# Design review: a minibinder for a bacterial nucleotidyl transferase domain protein

The target is a bacterial polymerase nucleotidyl transferase domain-containing protein.

Target sequence: MKLEFNAEAVRQFCRERGVARLELFGSALRDDFRPDSDADLLCTMKPEQECTLLGWVDMQFKLEEIFGRRVDLVSRHGIERSKNRFRRPAILSTAVPIFVADHVDCSAVSDGSNSPVPASQAPN

Starting binder: QLGILVASKNGVALYFPEKDILYIARRENGEIRSVREYRNGDKVIEFKFKLEKEYEEEIKEAKKKGYYESDNYIIRIVKSKEELLQ

Predicted starting complex, target first:
Amino acid sequence: MKLEFNAEAVRQFCRERGVARLELFGSALRDDFRPDSDADLLCTMKPEQECTLLGWVDMQFKLEEIFGRRVDLVSRHGIERSKNRFRRPAILSTAVPIFVADHVDCSAVSDGSNSPVPASQAPN
Amino acid sequence: QLGILVASKNGVALYFPEKDILYIARRENGEIRSVREYRNGDKVIEFKFKLEKEYEEEIKEAKKKGYYESDNYIIRIVKSKEELLQ
Repeated sequence: MKLEFNAEAVRQFCRERGVARLELFGSALRDDFRPDSDADLLCTMKPEQECTLLGWVDMQFKLEEIFGRRVDLVSRHGIERSKNRFRRPAILSTAVPIFVADHVDCSAVSDGSNSPVPASQAPN
Repeated sequence: QLGILVASKNGVALYFPEKDILYIARRENGEIRSVREYRNGDKVIEFKFKLEKEYEEEIKEAKKKGYYESDNYIIRIVKSKEELLQ
């Protein structure tokens, strides 16, 4: 089966918590994914975002509410520290993004580069 | 086999270094819910890193006094996982 999730809820969560990138890996990417399977998530925080140990615990349980199933939230930095030299490339090369922040660390202005704007500019 | 317990109103992490076992739990309305156990692997590695990076001096104080308390959390040195329920 295919993992289903509320993409807007994930996007809102990631923006609120300062997540730069959230990715699926593990069984959610395979054909044998079941209704009772865990969702394995790989998380990268924005560089300026502090995430305490207890903040990480809270994030995992909140994501379980969003996904409606057990979540195993794994840090990309934690994977990079892994001494298991086979597991690291297997996860990092196969993970599939489900959220990527559009303007990482961009404190620059909104200069109005939205293109669909100005129907009001048309003389009606 | 002593464990390092870090707790707030929302959650608890309990790590036993000698066995390399991590427990995490959600707290709601003062009660422990949704306990997860991890043995070896990436989750434990990340939590060890966060403990070392975030709480090194606080853990040293807790080892001397049995606890360290701040406005937002407490660290306790405990002997068993049953302390999660307290």

All structures and binding effects described here were predicted by computation, not measured in a laboratory.

Round 1. The binder received A7->F and R36->A. A7 had grazed target L54, while R36 lay against target F61 and R70 and formed a salt bridge with E64. The variant ranked far worse and had no reliable pose. Crowding at position 7 or loss of the arginine's contacts could have been responsible.

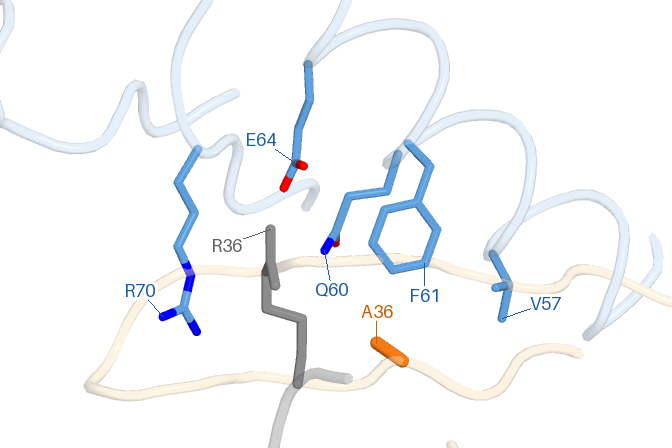
R36->A overlaid on the parent's pose near target F61, E64 and R70, with old side chains gray, new ones orange and target residues blue. Throughout, dashed lines are the polar contacts of just the one model drawn; the text counts only contacts that most of the models share.

Round 2. A13->S and L51->I changed two binder residues that rested on target L53. Predicted binding was essentially unchanged, and the parent sequence stayed. Both replacements still reached L53, probably because they were close in size to the originals.

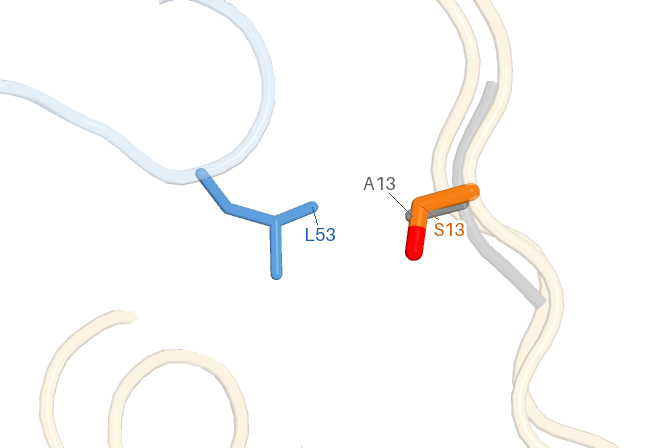
A13->S beside target L53.

Round 3. E54->L replaced a helix glutamate that touched target T52 and hydrogen-bonded to the backbone of target L53. Predicted affinity fell. The leucine only brushed target C51 and could not accept a hydrogen bond, which likely explained the drop.

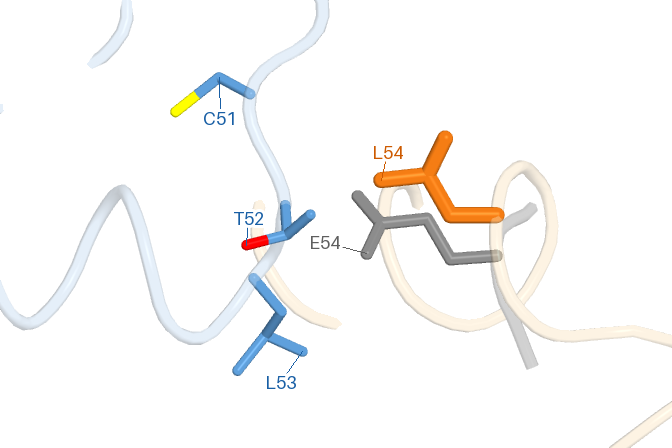
E54->L with target C51, T52 and L53.

Round 4. A7->W was paired with R26->Y. Binder A7 lay at the edge of target L54, and R26 touched target F61 and paired with E65, close to the like-charged K62. The design scored far below the parent sequence, with no dependable placement. Both aromatics tried at position 7 accompanied this result, suggesting limited room, but each came with the loss of an interface arginine.

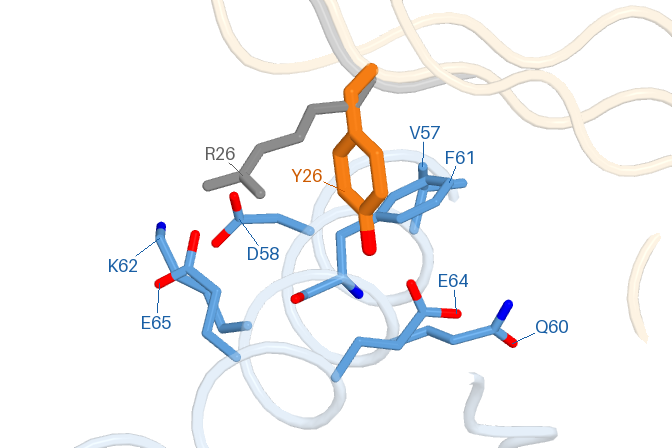
R26->Y overlaid on the parent's pose near target F61, K62 and E65.

Round 5. S34->I altered a strand serine that sat against target F61. Predicted binding was greatly reduced, and no convincing complex emerged. A branched, nonpolar side chain may have fitted poorly beside the target's acidic E64 and E65.

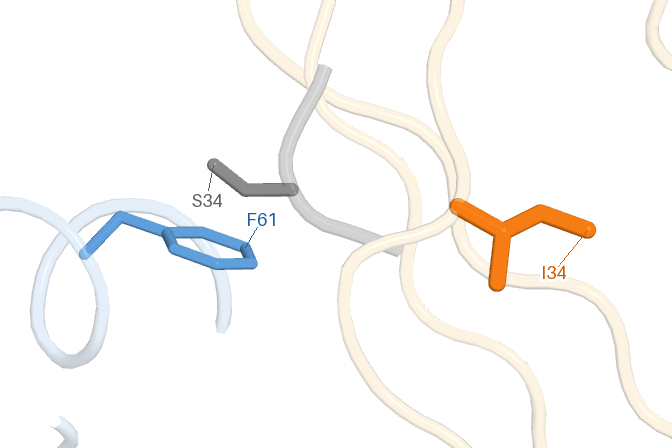
S34->I overlaid on the parent's pose beside target F61.

Round 6. V6->Y and G11->Y enlarged two binder strand positions by target L54, which V6 contacted and G11 hardly reached. The pair ranked far worse. Y6 touched target L53 and L54, and Y11 met V57, D58 and F61, hydrogen-bonding to D58. However, binder K43 lost its salt bridge to target D72 and binder F47 left target W56, so the added bulk may have displaced the helix.

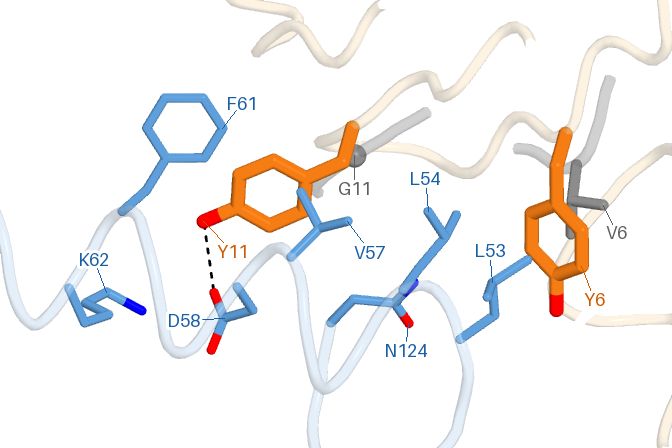
G11->Y and V6->Y with target L53, L54, V57, D58 and F61.

Round 7. S34->R came with K43->Q. Binder S34 touched target F61, while K43 formed a salt bridge with target D72 and hydrogen bonds to Q60 and the L73 backbone. Predicted affinity rose, and this became the parent sequence. R34 kept F61 and added salt bridges to target E64 and E65, whereas Q43 merely rested on D72 and V74. Binder R26 also gained a salt bridge to target D58. The new charge pairs were a plausible cause, though the changes were not separated.

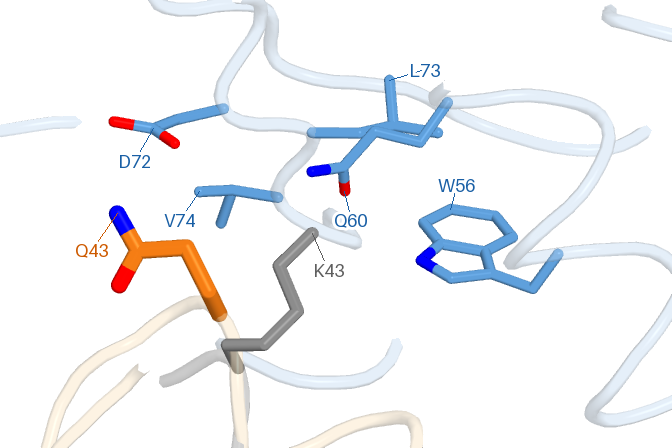
K43->Q with target Q60, D72, L73 and V74.

Round 8. F49->E put an acid in place of a helix phenylalanine that leaned on target R81. It scored below the parent sequence. E49 formed a salt bridge with R81, but binder E46 lost its own, so in this background the change seemed to trade one pairing for another while giving up the ring.

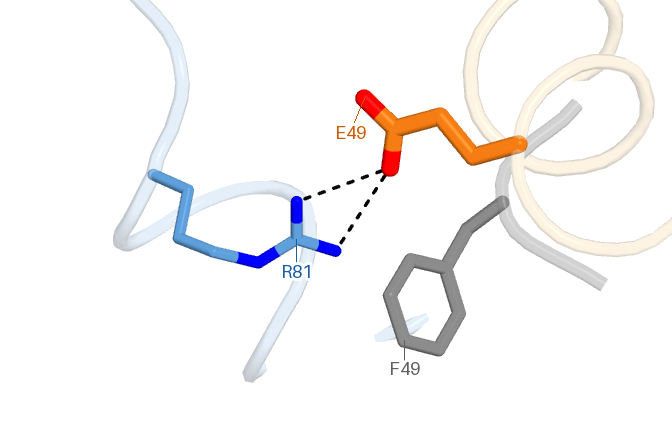
F49->E beside target R81.

Round 9. The changes were I24->T and Y55->F. Binder I24 covered target V57 and F61, and Y55 touched target L53. Predicted affinity fell steeply. T24 reached only V57, F55 held no steady contact, and binder R36 also slipped off F61. Thinner coverage of the hydrophobic patch was the likely cost, with each change's share unknown.

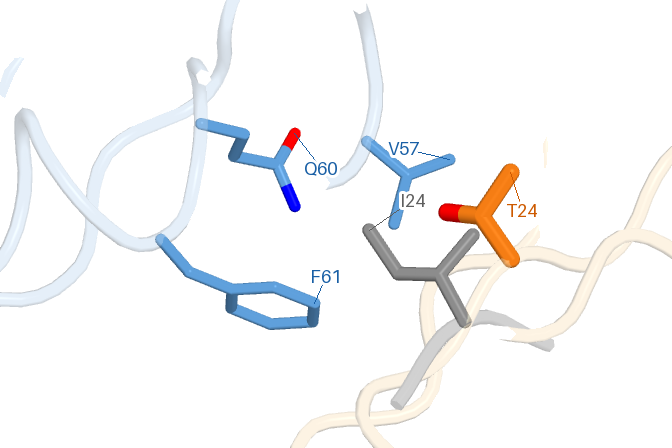
I24->T with target V57, Q60 and F61.

Round 10. Q43->K was combined with F49->E, at binder positions resting on target D72 and V74 and on target R81, respectively. The combination ranked better and became the parent sequence. K43 recovered its bonds to target Q60, D72 and the L73 backbone, and E49 paired with R81 without displacing binder E46. Binder D42 gained a hydrogen bond to target S82. Only the lysine distinguished this design from round 8, so it was favored over glutamine here; whether E49 itself helped remained open.

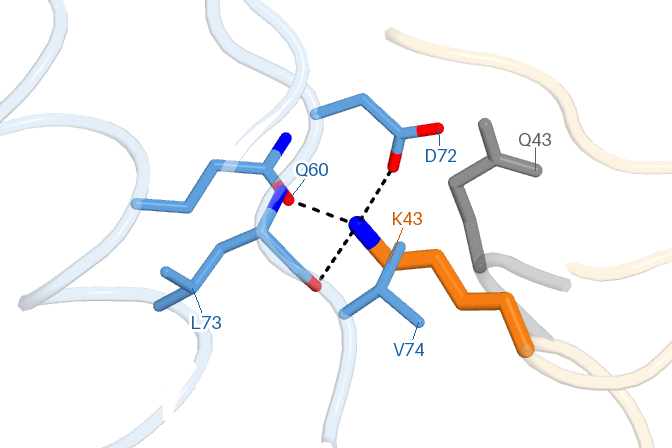
Q43->K with target Q60, D72, L73 and V74.

Round 11. Y73->W changed a binder loop residue that skimmed target L54. The variant ranked about level with the parent sequence and was not kept. The tryptophan settled on L54, but this peripheral contact apparently added little.

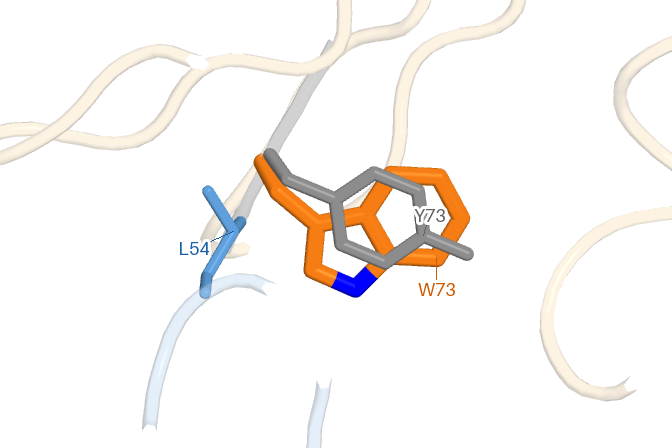
Y73->W beside target L54.

Round 12. A25->G accompanied R34->N. Binder A25 made glancing contact with target V57 and F61, while R34 lay on F61, hydrogen-bonded to its backbone and paired with E64 and E65. Predicted binding was reduced. G25 stayed marginal, and N34 kept only the packing on F61. The lost salt bridges probably mattered, although glycine may also have loosened the strand.

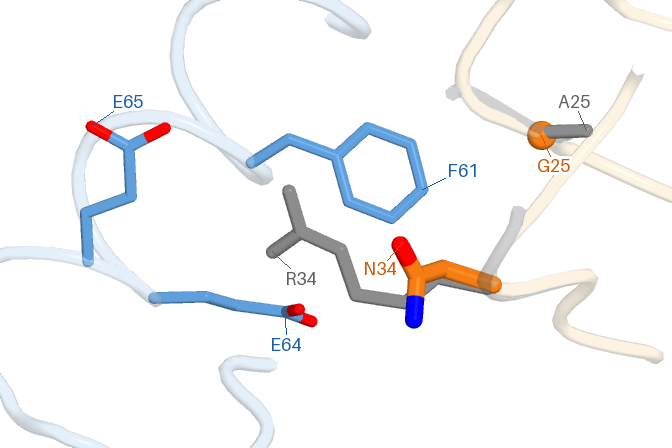
R34->N and A25->G with target F61, E64 and E65.

Round 13. A25->H was tried with D42->N. Binder A25 was barely within reach of target V57 and F61, and D42 touched target I79, hydrogen-bonded to S82 and paired with R87. The result ranked far worse and could not be placed reliably. Either neutralizing the aspartate or adding bulk at position 25 could have caused this.

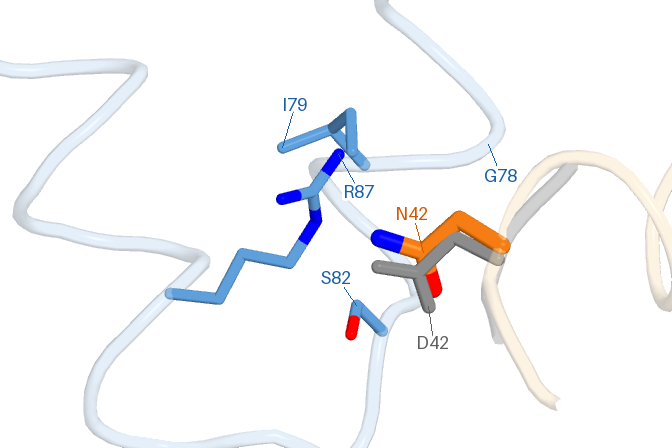
D42->N overlaid on the parent's pose near target I79, S82 and R87.

Round 14. Y38->K replaced a strand tyrosine that hydrogen-bonded to target Q60. Predicted affinity dropped. K38 kept that bond and added a salt bridge to target D72, but binder K43 lost its hydrogen bonds to Q60 and the L73 backbone. The two lysines seemed to compete for one site.

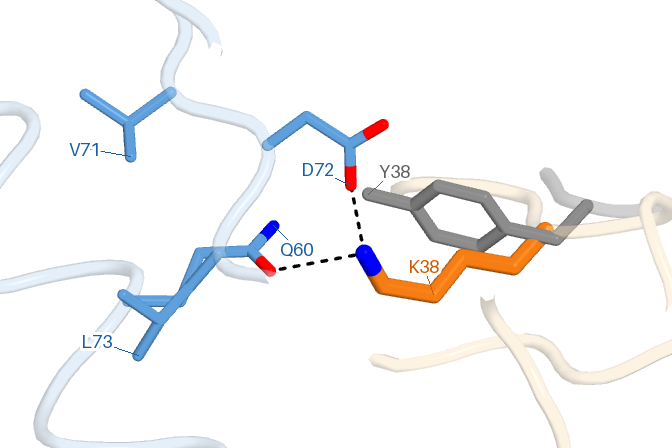
Y38->K with target Q60, D72 and L73.

Round 15. F47->M changed a helix residue seated on target L53, W56 and V57. It scored above the parent sequence and took its place. M47 kept L53 and W56 but gave up V57, while binder V6 and A13 gained contact with L53 and binder K50 with W56. The slimmer, flexible methionine may have let its neighbors settle closer.

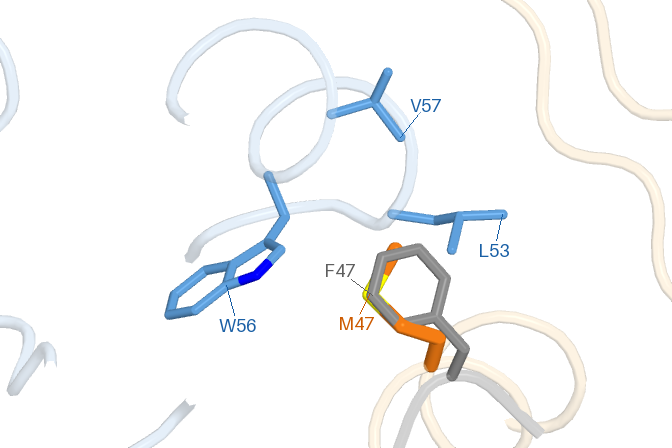
F47->M with target L53, W56 and V57.

Round 16. R34->W exchanged the binder arginine that bonded to target E64, E65 and the F61 backbone. Predicted binding was sharply reduced. W34 only lay against F61, and the salt bridges from binder R26 to target D58 and binder E46 to target R81 also disappeared. With isoleucine faring badly too, this position appeared to suit a positive charge and to reject nonpolar bulk.

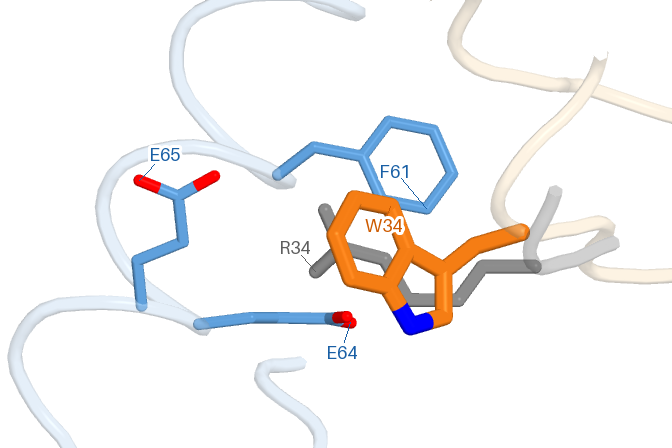
R34->W with target F61, E64 and E65.

Round 17. A25->L enlarged the binder alanine at the fringe of target V57 and F61. The variant scored far below the parent sequence. L25 still scarcely met the target, while binder R34 lost its backbone hydrogen bond and binder K50 left target W56. Its own contacts did not explain the fall; it may have disturbed the binder's internal packing.

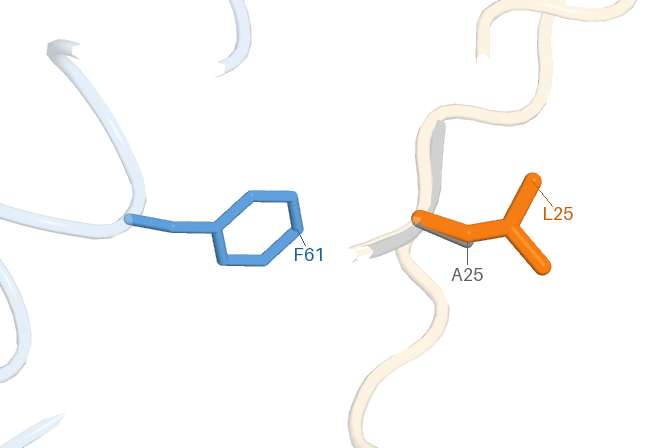
A25->L near target F61.

The best design came from round 15 and carried S34->R, F47->M and F49->E, with position 43 back to lysine. It ranked far better than the start and had a confidently predicted interface.

Final binder: QLGILVASKNGVALYFPEKDILYIARRENGEIRRVREYRNGDKVIEMKEKLEKEYEEEIKEAKKKGYYESDNYIIRIVKSKEELLQ

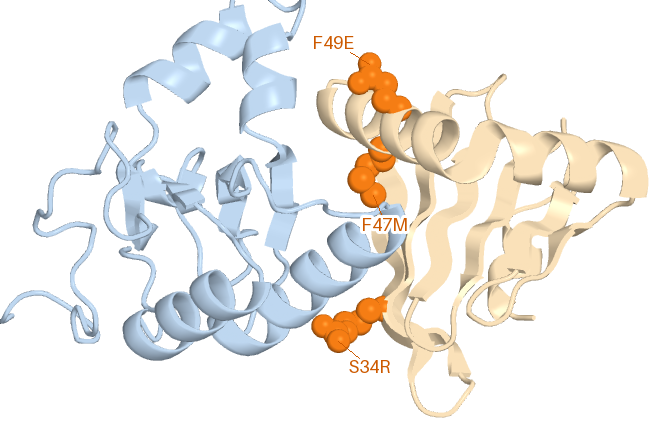
The final complex, with the target pale blue, the binder pale orange and side chains that differ from the start as orange spheres.

The predictions favored close-fitting, modestly sized nonpolar side chains over the target's L53, L54, W56, V57 and F61. Binder V6, A13, I24, M47 and L51 supplied these, alongside Y55, and methionine was preferred to phenylalanine at 47.

Around that patch, they favored matched charges and hydrogen bonds. Binder R34 and R36 faced the target's acidic E64, with R34 also reaching E65, and binder R26 paired with target D58. Binder K43 served target Q60, D72 and L73, with Y38 beside it. On the acidic side, binder D42 met target R87, E46 and E49 met target R81, and E54 held the target's L53 backbone. Support was firmest for R34, Y38, K43 and E54, where single differences were compared.

The predictions argued against nonpolar bulk at binder position 34, a larger residue at 25, a second lysine at 38 and leucine at 54. Less certainly, they disfavored aromatics at 6, 7 and 11. A new contact was of little predicted value when it displaced existing ones.